User: How can a nanobody hold a surface where greasy side chains lie among charges and backbone groups that water already satisfies? The target is a Roadblock/LAMTOR2 domain-containing protein from Candidatus Cloacimonadota.

Target: MGEGFVDYKGILEETVGSVLGAIAASIVGMDGIPLADFCKDESYDQTIFDAEIATILSTGARAIKDTQAGELKEIILTTESTTIIAHTIGENYFVMIVLKGESQNIGIARLSIRKLTQEFAKSLL

Starting nanobody: QVQLQESGGGLVQPGGSLRLSCSASGSSISDYAMGWYRQALGKQRELVANIFIRGITIYIDSVKGRFTISRDNAKNMVYLQMNSLKPEDTAVYFCNALRPGGKGRRPPEQYWGQGTQVTVSS

The two are predicted to dock like this:
């Protein structure tokens, strides 16, 4: 059973600092409200993704439910400038990492988000 | 600081109903996502239902259609109406309150109740 204070922001900051290309990370409720976030650049507002990613995760989970593929765990969205990796934490929350730049390491980012998911699950599940 | 106290657990036959209550004190729950979790003997705690600040609800598949979570912010109460109870619903049920930090420097806050036992057996 989780108790006391968890330094969500500190954990997110450590992750962003250790993943090439990462500029922001957050843990967000499925209602689109962030529990905590960290951005390298304080002027960057990654919350513009929060509700949209929550919707995509909800819709995606529903879309695969009858396929016998199991539960949706992770999505990766790649645009011309940005990669967003989001991973569920149970049914209520998700964590996401935002990457930019030409030297993104998506493989390390995916490993890192799985580690974050496991760590946050200890207090949220 | 929020203190949570569950009540309403007990022994019930399969097919029966119970209503769990979670009384909060210390702060208003209006800024908190509220939830019910359960832990069966020898198992990890699992989510049962959650009700977010603005009323969005989430249920695990095994309780959908049978359980209803609700909140009364004016009374600082959260409820779990449990219908059509089954032996596999036997567990200690815990109330949870989580205030998100939002964008900014405030850390999120999470609090748990002490739990109330629900036992479903013939």
């Amino acid at each position: 059973m989780g108790e006391g204070f968890v330094d969500y922001k500190g954990i997110l900051e450590e992750t962003v600092g250790s993943v090439l290309g990462a500029i922001a990370a957050s843990i967000v409720g499925m209602d689109g409200i962030p529990l905590a976030d960290f951005c390298k650049d304080e002027s960057y507002d990654q919350t513009i993704f929060d509700a949209e990613i929550a919707t995509i995760l909800s819709t995606g989970a529903r879309a695969i439910k009858d396929t016998q593929a199991g539960e949706l765990k992770e999505i990766i969205l790649t645009t011309e400038s940005t990669t967003i990796i989001a991973h569920t934490i149970g049914e209520n929350y998700f964590v996401m990492i935002v990457l930019k730049g030409e030297s993104q390491n998506i493989g390390i980012a995916r490993l890192s988000i799985r580690k974050l998911t496991q760590e946050f699950a200890k207090s949220l599940l | 600081q929020v203190q949570l106290q569950e009540s309403g657990g007990g022994l019930v036959q399969p097919g029966g109903s119970l209503r769990l209550s979670c009384s909060a004190s210390g702060s208003s729950i209006s800024d908190y996502a509220m939830g019910w979790y359960r832990q069966a003997l020898g198992k990890q705690r699992e989510l049962v239902a959650n009700i977010f600040i603005r009323g969005i609800t989430i249920y695990i598949d095994s309780v959908k259609g049978r359980f209803t979570i609700s909140r009364d912010n004016a009374k600082n109460m959260v409820y779990l109406q449990m219908n059509s109870l089954k032996p596999e619903d036997t567990a200690v049920y815990f109330c949870n309150a989580l205030r998100p930090g939002g964008k900014g420097r405030r850390p999120p806050e999470q609090y748990w109740g002490q739990g109330t036992q629900v036992t479903v057996s013939s």

Reply: It has to cover nonpolar surface while replacing the hydrogen bonds it takes from water. All structures and outcomes here come from computation, not experiment. Numbering runs sequentially along each chain, with no antibody scheme. Each mutation is made in the nanobody and compared with the incumbent, the best design so far.

User: In CDR2, F52 rests against target M30, D31 and N92. Is complex formation favoured or disfavoured by F52→Q?

Reply: Strongly disfavoured, the predictions say, so the starting design stays. No reliable pose emerges. A flexible, polar amide is probably a poor substitute for a flat ring covering these target loops.

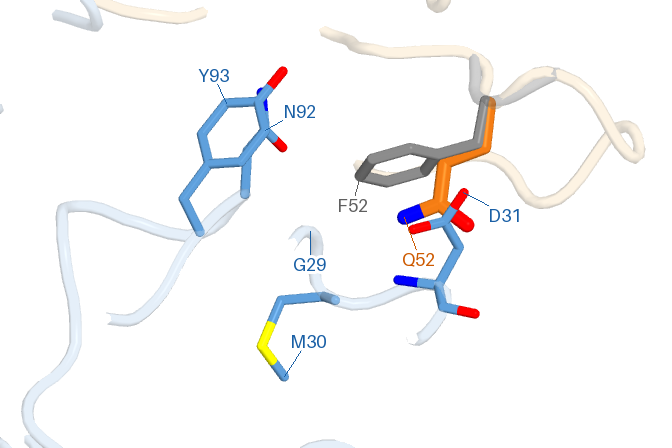
F52→Q is overlaid on the earlier pose near target M30, D31 and N92, with the old side chain gray, the new one orange and target residues blue. These views use one predicted model apiece and draw its polar contacts as dashes; the text goes by what most predictions agree on, which may be fewer bonds.

User: In CDR3, the backbone of G104 hydrogen-bonds to target K9. Would a G104→P variant lose grip?

Reply: Yes, its predicted grip loosens, and the mutation is dropped. Its placement is uncertain. Proline restricts the backbone and lacks an amide hydrogen, either of which may trouble this loop.

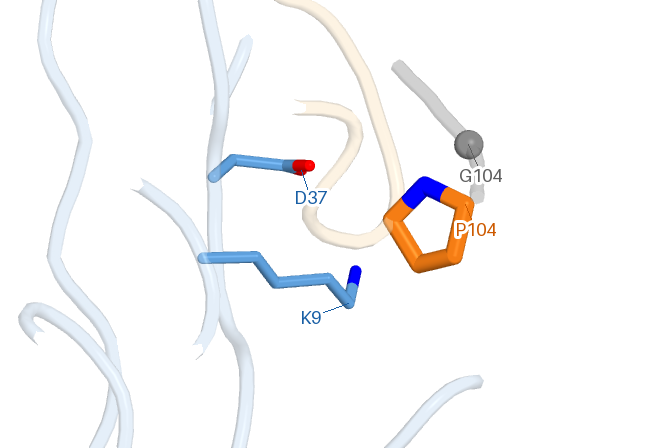
G104→P is overlaid on the earlier pose beside target K9 and D37.

User: G101 makes a backbone-to-backbone hydrogen bond with target L35. How does G101→H look for binding?

Reply: Very poor: predicted binding deteriorates sharply, and glycine stays. The complex cannot be modelled with confidence. Where two backbones approach this closely, an imidazole ring may have no room.

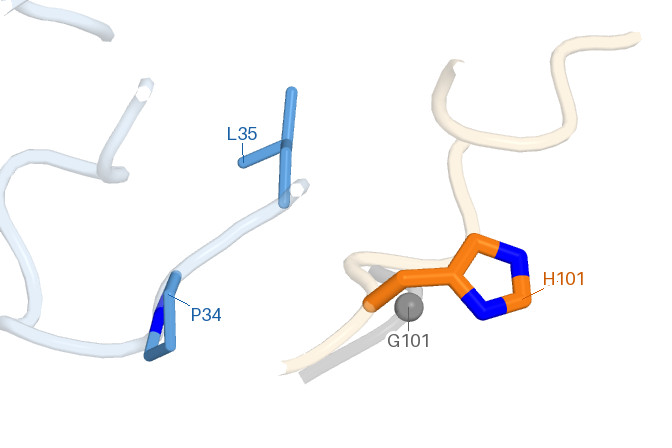
G101→H is overlaid on the earlier pose beside target P34 and L35.

User: K103 forms a salt bridge with target D45 and leans on T47. Does K103→Y reduce binding?

Reply: Yes, it greatly reduces predicted binding, so lysine is retained. There is no dependable pose to inspect, but tyrosine gives up the positive charge and adds a rigid ring, and either could be costly.

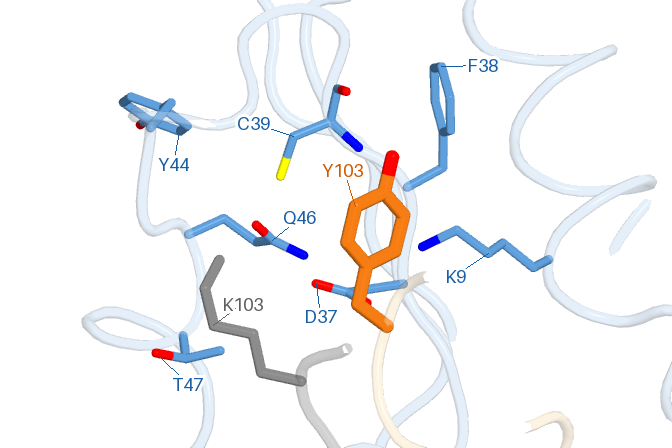
K103→Y is overlaid on the earlier pose among target D37, Y44, Q46 and T47.

User: Further along CDR3, P108 lies against target Y8. Is complex formation favoured or disfavoured by P108→V?

Reply: Favoured in the model, and this becomes the incumbent. Valine reaches both Y8 and L35 of the target. Nearby, binder E109 meets target F5 and binder Q110 pairs its backbone with target G4, although binder R105 comes close to the like charge of target K9. A compact, branched hydrocarbon probably suits this patch, and replacing proline also frees an amide hydrogen for bonding.

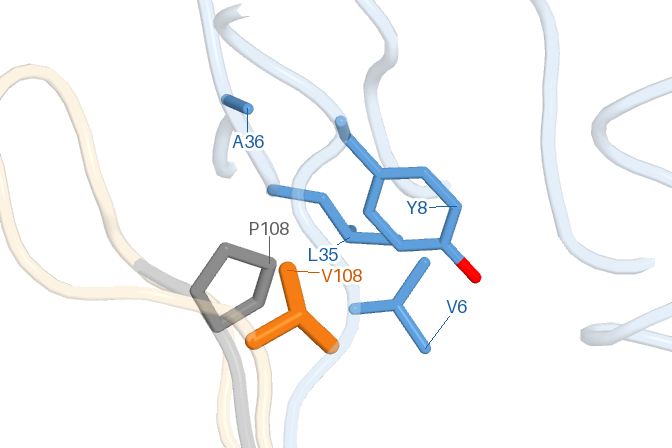
P108→V is shown with target V6, Y8, L35 and A36.

User: Y111 only grazes target E3 and G4. Would a Y111→P variant lose grip?

Reply: Yes, its grip is expected to loosen greatly, and the incumbent stands. No convincing arrangement is found. Such light contacts hardly explain the loss; perhaps tyrosine supports the end of CDR3 in a way proline cannot.

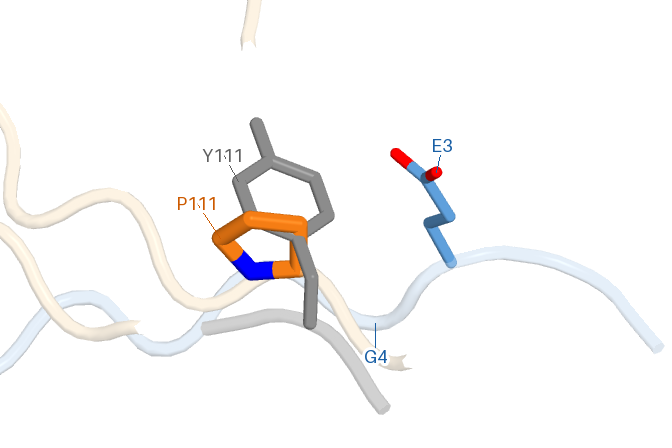
Y111→P is shown with target E3 and G4.

User: P107 sits against target F5. How does P107→G look for binding?

Reply: Promising: predicted binding improves, and the new incumbent carries both G107 and V108. Glycine only skims target F5 through Y8, L35 and A36, but its neighbours shift. Binder L98 meets target Y93, R105 meets target P34, and G104 has its bond to target K9 again. A few contacts go, including the backbone bond from binder G101 to target L35. Removing the ring likely lets the loop settle along the target's strand.

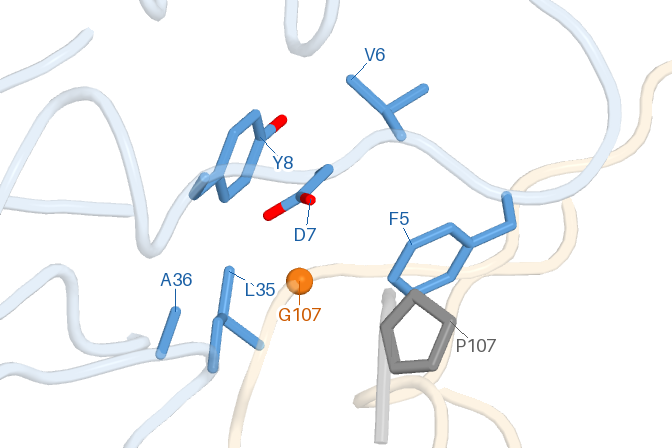
P107→G is shown with target F5 through Y8, L35 and A36.

User: In this incumbent, F52 touches target D31 and N92. Does F52→Y reduce binding?

Reply: Yes, severely in the prediction, so phenylalanine stays. The variant has no trustworthy pose. Since only a hydroxyl is added, the ring's tip may lack the space or the bonding partner for it.

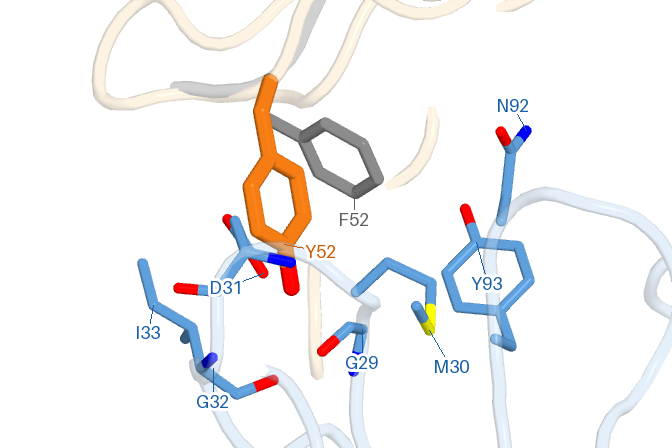
F52→Y is overlaid on the earlier pose near target M30, D31, N92 and Y93.

User: Y111 now lies against target G4. Is complex formation favoured or disfavoured by Y111→R?

Reply: Disfavoured, by the computation, and it is not kept. Arginine makes a salt bridge with target E3, and binder I53 reaches target I33. However, binder G104 loses its bond to target K9, while R105 loses contact with target A36 and its backbone bond to D37. An exposed ion pair apparently cannot repay the disturbance along the loop.

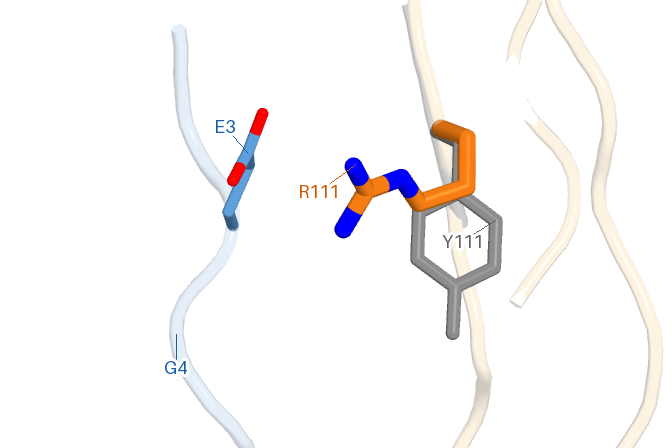
Y111→R is shown with target E3 and G4.

User: V108 now pairs its backbone with target V6 while touching Y8 and L35. Would a V108→K variant lose grip?

Reply: Yes, the modelled grip loosens drastically, and valine remains. No pose is credible. Lysine would put a long, charged chain into a nonpolar spot, which probably costs both fit and hydration.

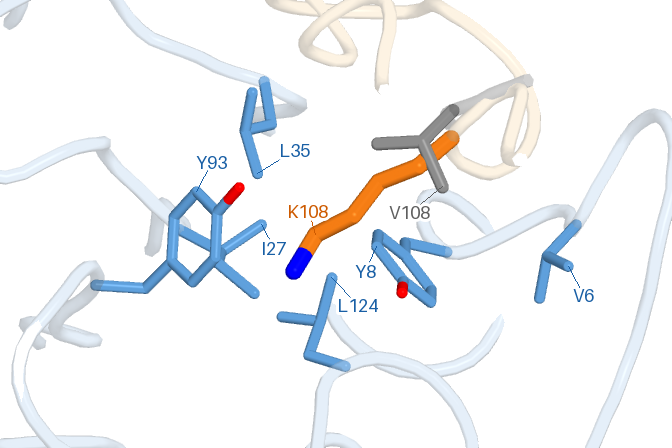
V108→K is overlaid on the earlier pose among target V6, Y8, I27 and L35.

User: R106 forms a salt bridge with target D7, leans on K9, and makes backbone hydrogen bonds with Y8 and K9. How does R106→G look for binding?

Reply: Poor; predicted binding deteriorates, so arginine stays. The backbone bonds survive, but the side-chain contacts vanish. Binder R105 also loses contact with target D37, and W112 loses its backbone bond to target E3. This suggests that the side chain adds something backbone pairing alone cannot supply.

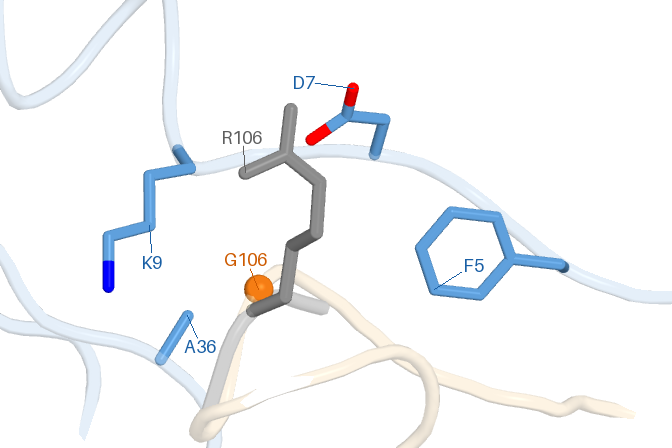
R106→G is shown with target F5, D7, K9 and A36.

User: Back to V108, with its backbone bond to target V6 and its side chain against Y8 and L35. Does V108→Y reduce binding?

Reply: Yes, the predicted reduction is large, and the incumbent holds. The nanobody adopts a different pose, with tyrosine touching target G17, V19 and L20 and hydrogen-bonding to K40 and the backbone of V16, V19 and A22. The ring is probably too big for the original spot, and its many contacts elsewhere do not make a better complex.

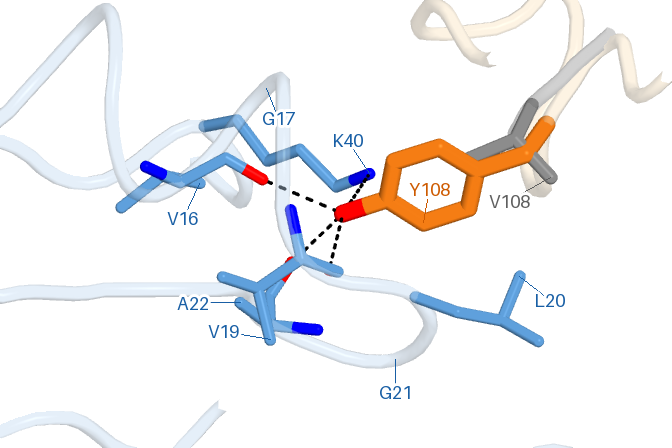
V108→Y is shown with the old binder laid onto the new pose, near target V16, V19, L20 and K40.

User: G107 lightly brushes target F5 through Y8, L35 and A36. Is complex formation favoured or disfavoured by G107→A?

Reply: Heavily disfavoured in the model, so glycine is kept. Alanine rests on target F5, as proline did, and binder G101 and G102 gain backbone bonds to target L35. But the contacts from binder L47 to target E91, G104 to K9, and R105 to P34 disappear. Even a methyl group seems to hold the loop away from its better arrangement.

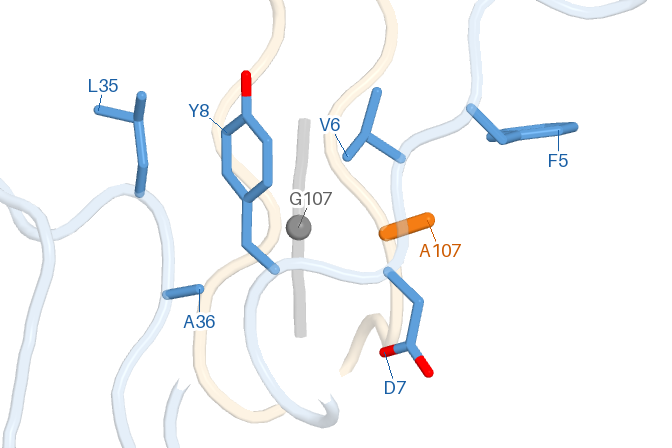
G107→A is shown with target F5 through Y8, L35 and A36.

User: Would a V108→L variant lose grip, given valine's contacts with target V6, Y8 and L35?

Reply: Yes, its computed grip loosens, and valine stays. Leucine still touches target Y8 and L35, but the backbone bond to V6 is gone. Binder I53 gains target I33, while G104 lets go of target K9 and R105 of target A36 and the D37 backbone. Being nonpolar is evidently not enough: valine is shorter, and its branching near the backbone may better suit a strand.

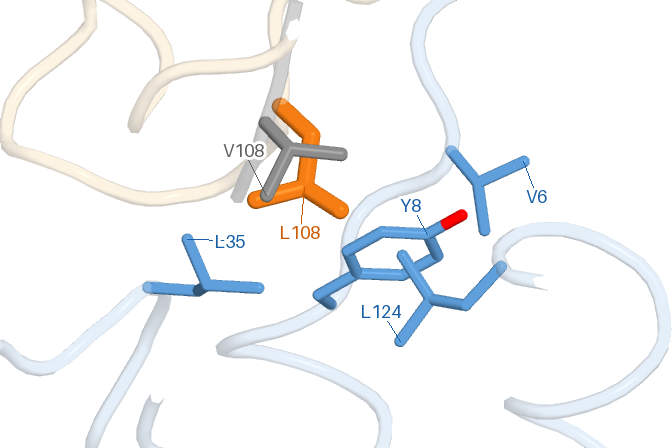
V108→L is shown with target V6, Y8, L35 and L124.

User: G104 has its backbone hydrogen bond to target K9. How does G104→A look for binding?

Reply: Promising: binding is predicted to improve, and A104 joins G107 and V108 in the incumbent. Alanine scarcely meets target K9, and that bond is lost. Binder P100 regains target I33, while L98 leaves target Y93. These exchanges do not clearly explain the gain. Alanine may steady the loop without imposing proline's severe constraint.

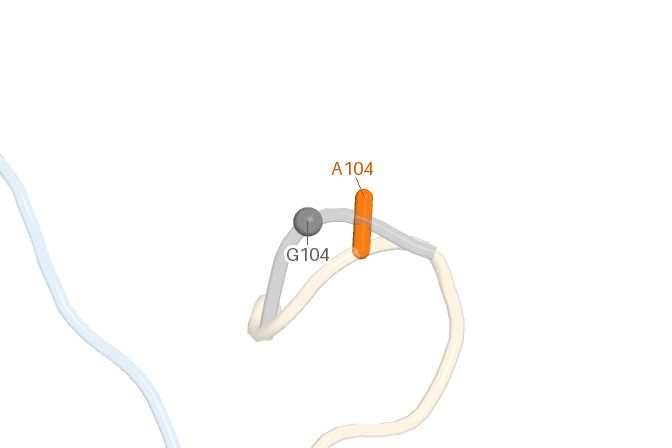
G104→A is shown with no target residue close enough to be drawn.

User: F52 still contacts target D31 and N92. Does F52→L reduce binding?

Reply: Yes, it reduces modelled binding, and is set aside. Leucine keeps only target D31. Binder I53 and R54 gain backbone bonds to that residue, and binder Y37 bonds to the backbone of target L124. Yet binder L47, N50 and I58 lose target E91, N92 and M30, respectively. The flat ring probably spans the two target loops better than leucine can.

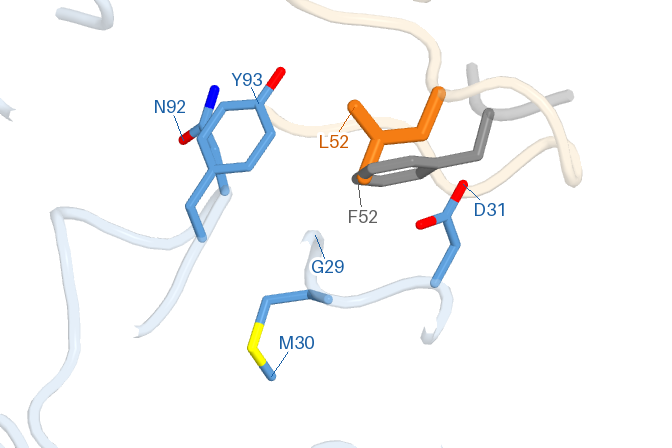
F52→L is shown with target M30, D31, N92 and Y93.

User: Y111 continues to rest on target G4. Is complex formation favoured or disfavoured by Y111→L?

Reply: Strongly disfavoured, as predicted, so tyrosine remains. Leucine touches target E3 instead. That small shift does not account for so large a loss, but with proline and arginine also falling short, tyrosine's shape may matter to the loop itself.

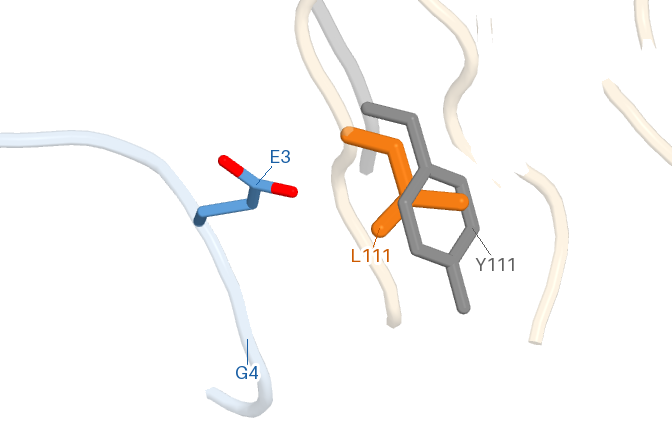
Y111→L is shown with target E3 and G4.

User: With CDR3 remodelled and F52 against target D31 and N92, would an F52→Q variant lose grip?

Reply: Yes, its predicted grip again loosens greatly, leaving the incumbent in place. Once more there is no reliable pose. The CDR3 changes apparently do not make up for losing this ring.

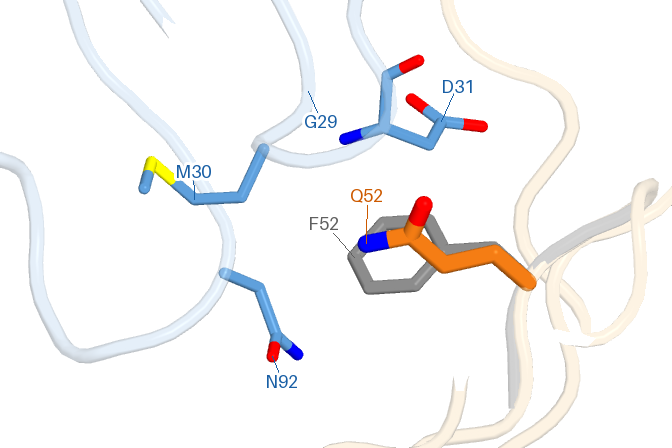
F52→Q is overlaid on the earlier pose near target G29, M30, D31 and N92.

User: Which design comes out best overall?

Reply: The one carrying G104→A/P107→G/P108→V. It is predicted to bind far better than the start, with a confidently modelled interface.

Final nanobody: QVQLQESGGGLVQPGGSLRLSCSASGSSISDYAMGWYRQALGKQRELVANIFIRGITIYIDSVKGRFTISRDNAKNMVYLQMNSLKPEDTAVYFCNALRPGGKARRGVEQYWGQGTQVTVSS

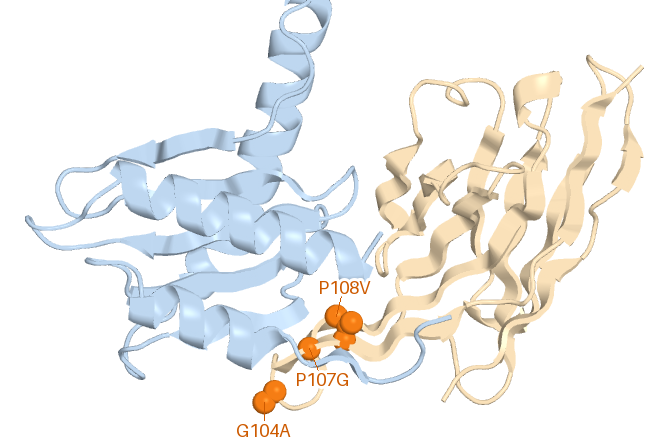
The whole final complex shows the target in pale blue, the binder in pale orange and the side chains that differ from the start as orange spheres.

User: What does this target want from a binder?

Reply: The predictions favour a CDR3 that lies along the target's backbone, with binder G101 bonded to target L35, R105 to D37, R106 to Y8 and K9, V108 to V6, and Q110 to G4. Binder R105 and R106 add salt bridges to target D37 and D7. Within that loop, they favour glycine at 107, a compact branched hydrocarbon at 108, alanine at 104 and tyrosine at 111. G101 and K103 each outdo the one replacement tried.

In CDR2, they favour an unsubstituted aromatic ring at 52 against target D31 and N92, while binder I53, I56 and I58 cover target I33, D31, M30 and E91.

They argue against proline at 104, 107, 108 or 111, extra bulk at 101 or 107, a longer or charged side chain at 108, a polar group at 52, and stripping the side chain from 106. A new salt bridge or hydrogen bond is no sure gain when the rest of the loop loses its fit.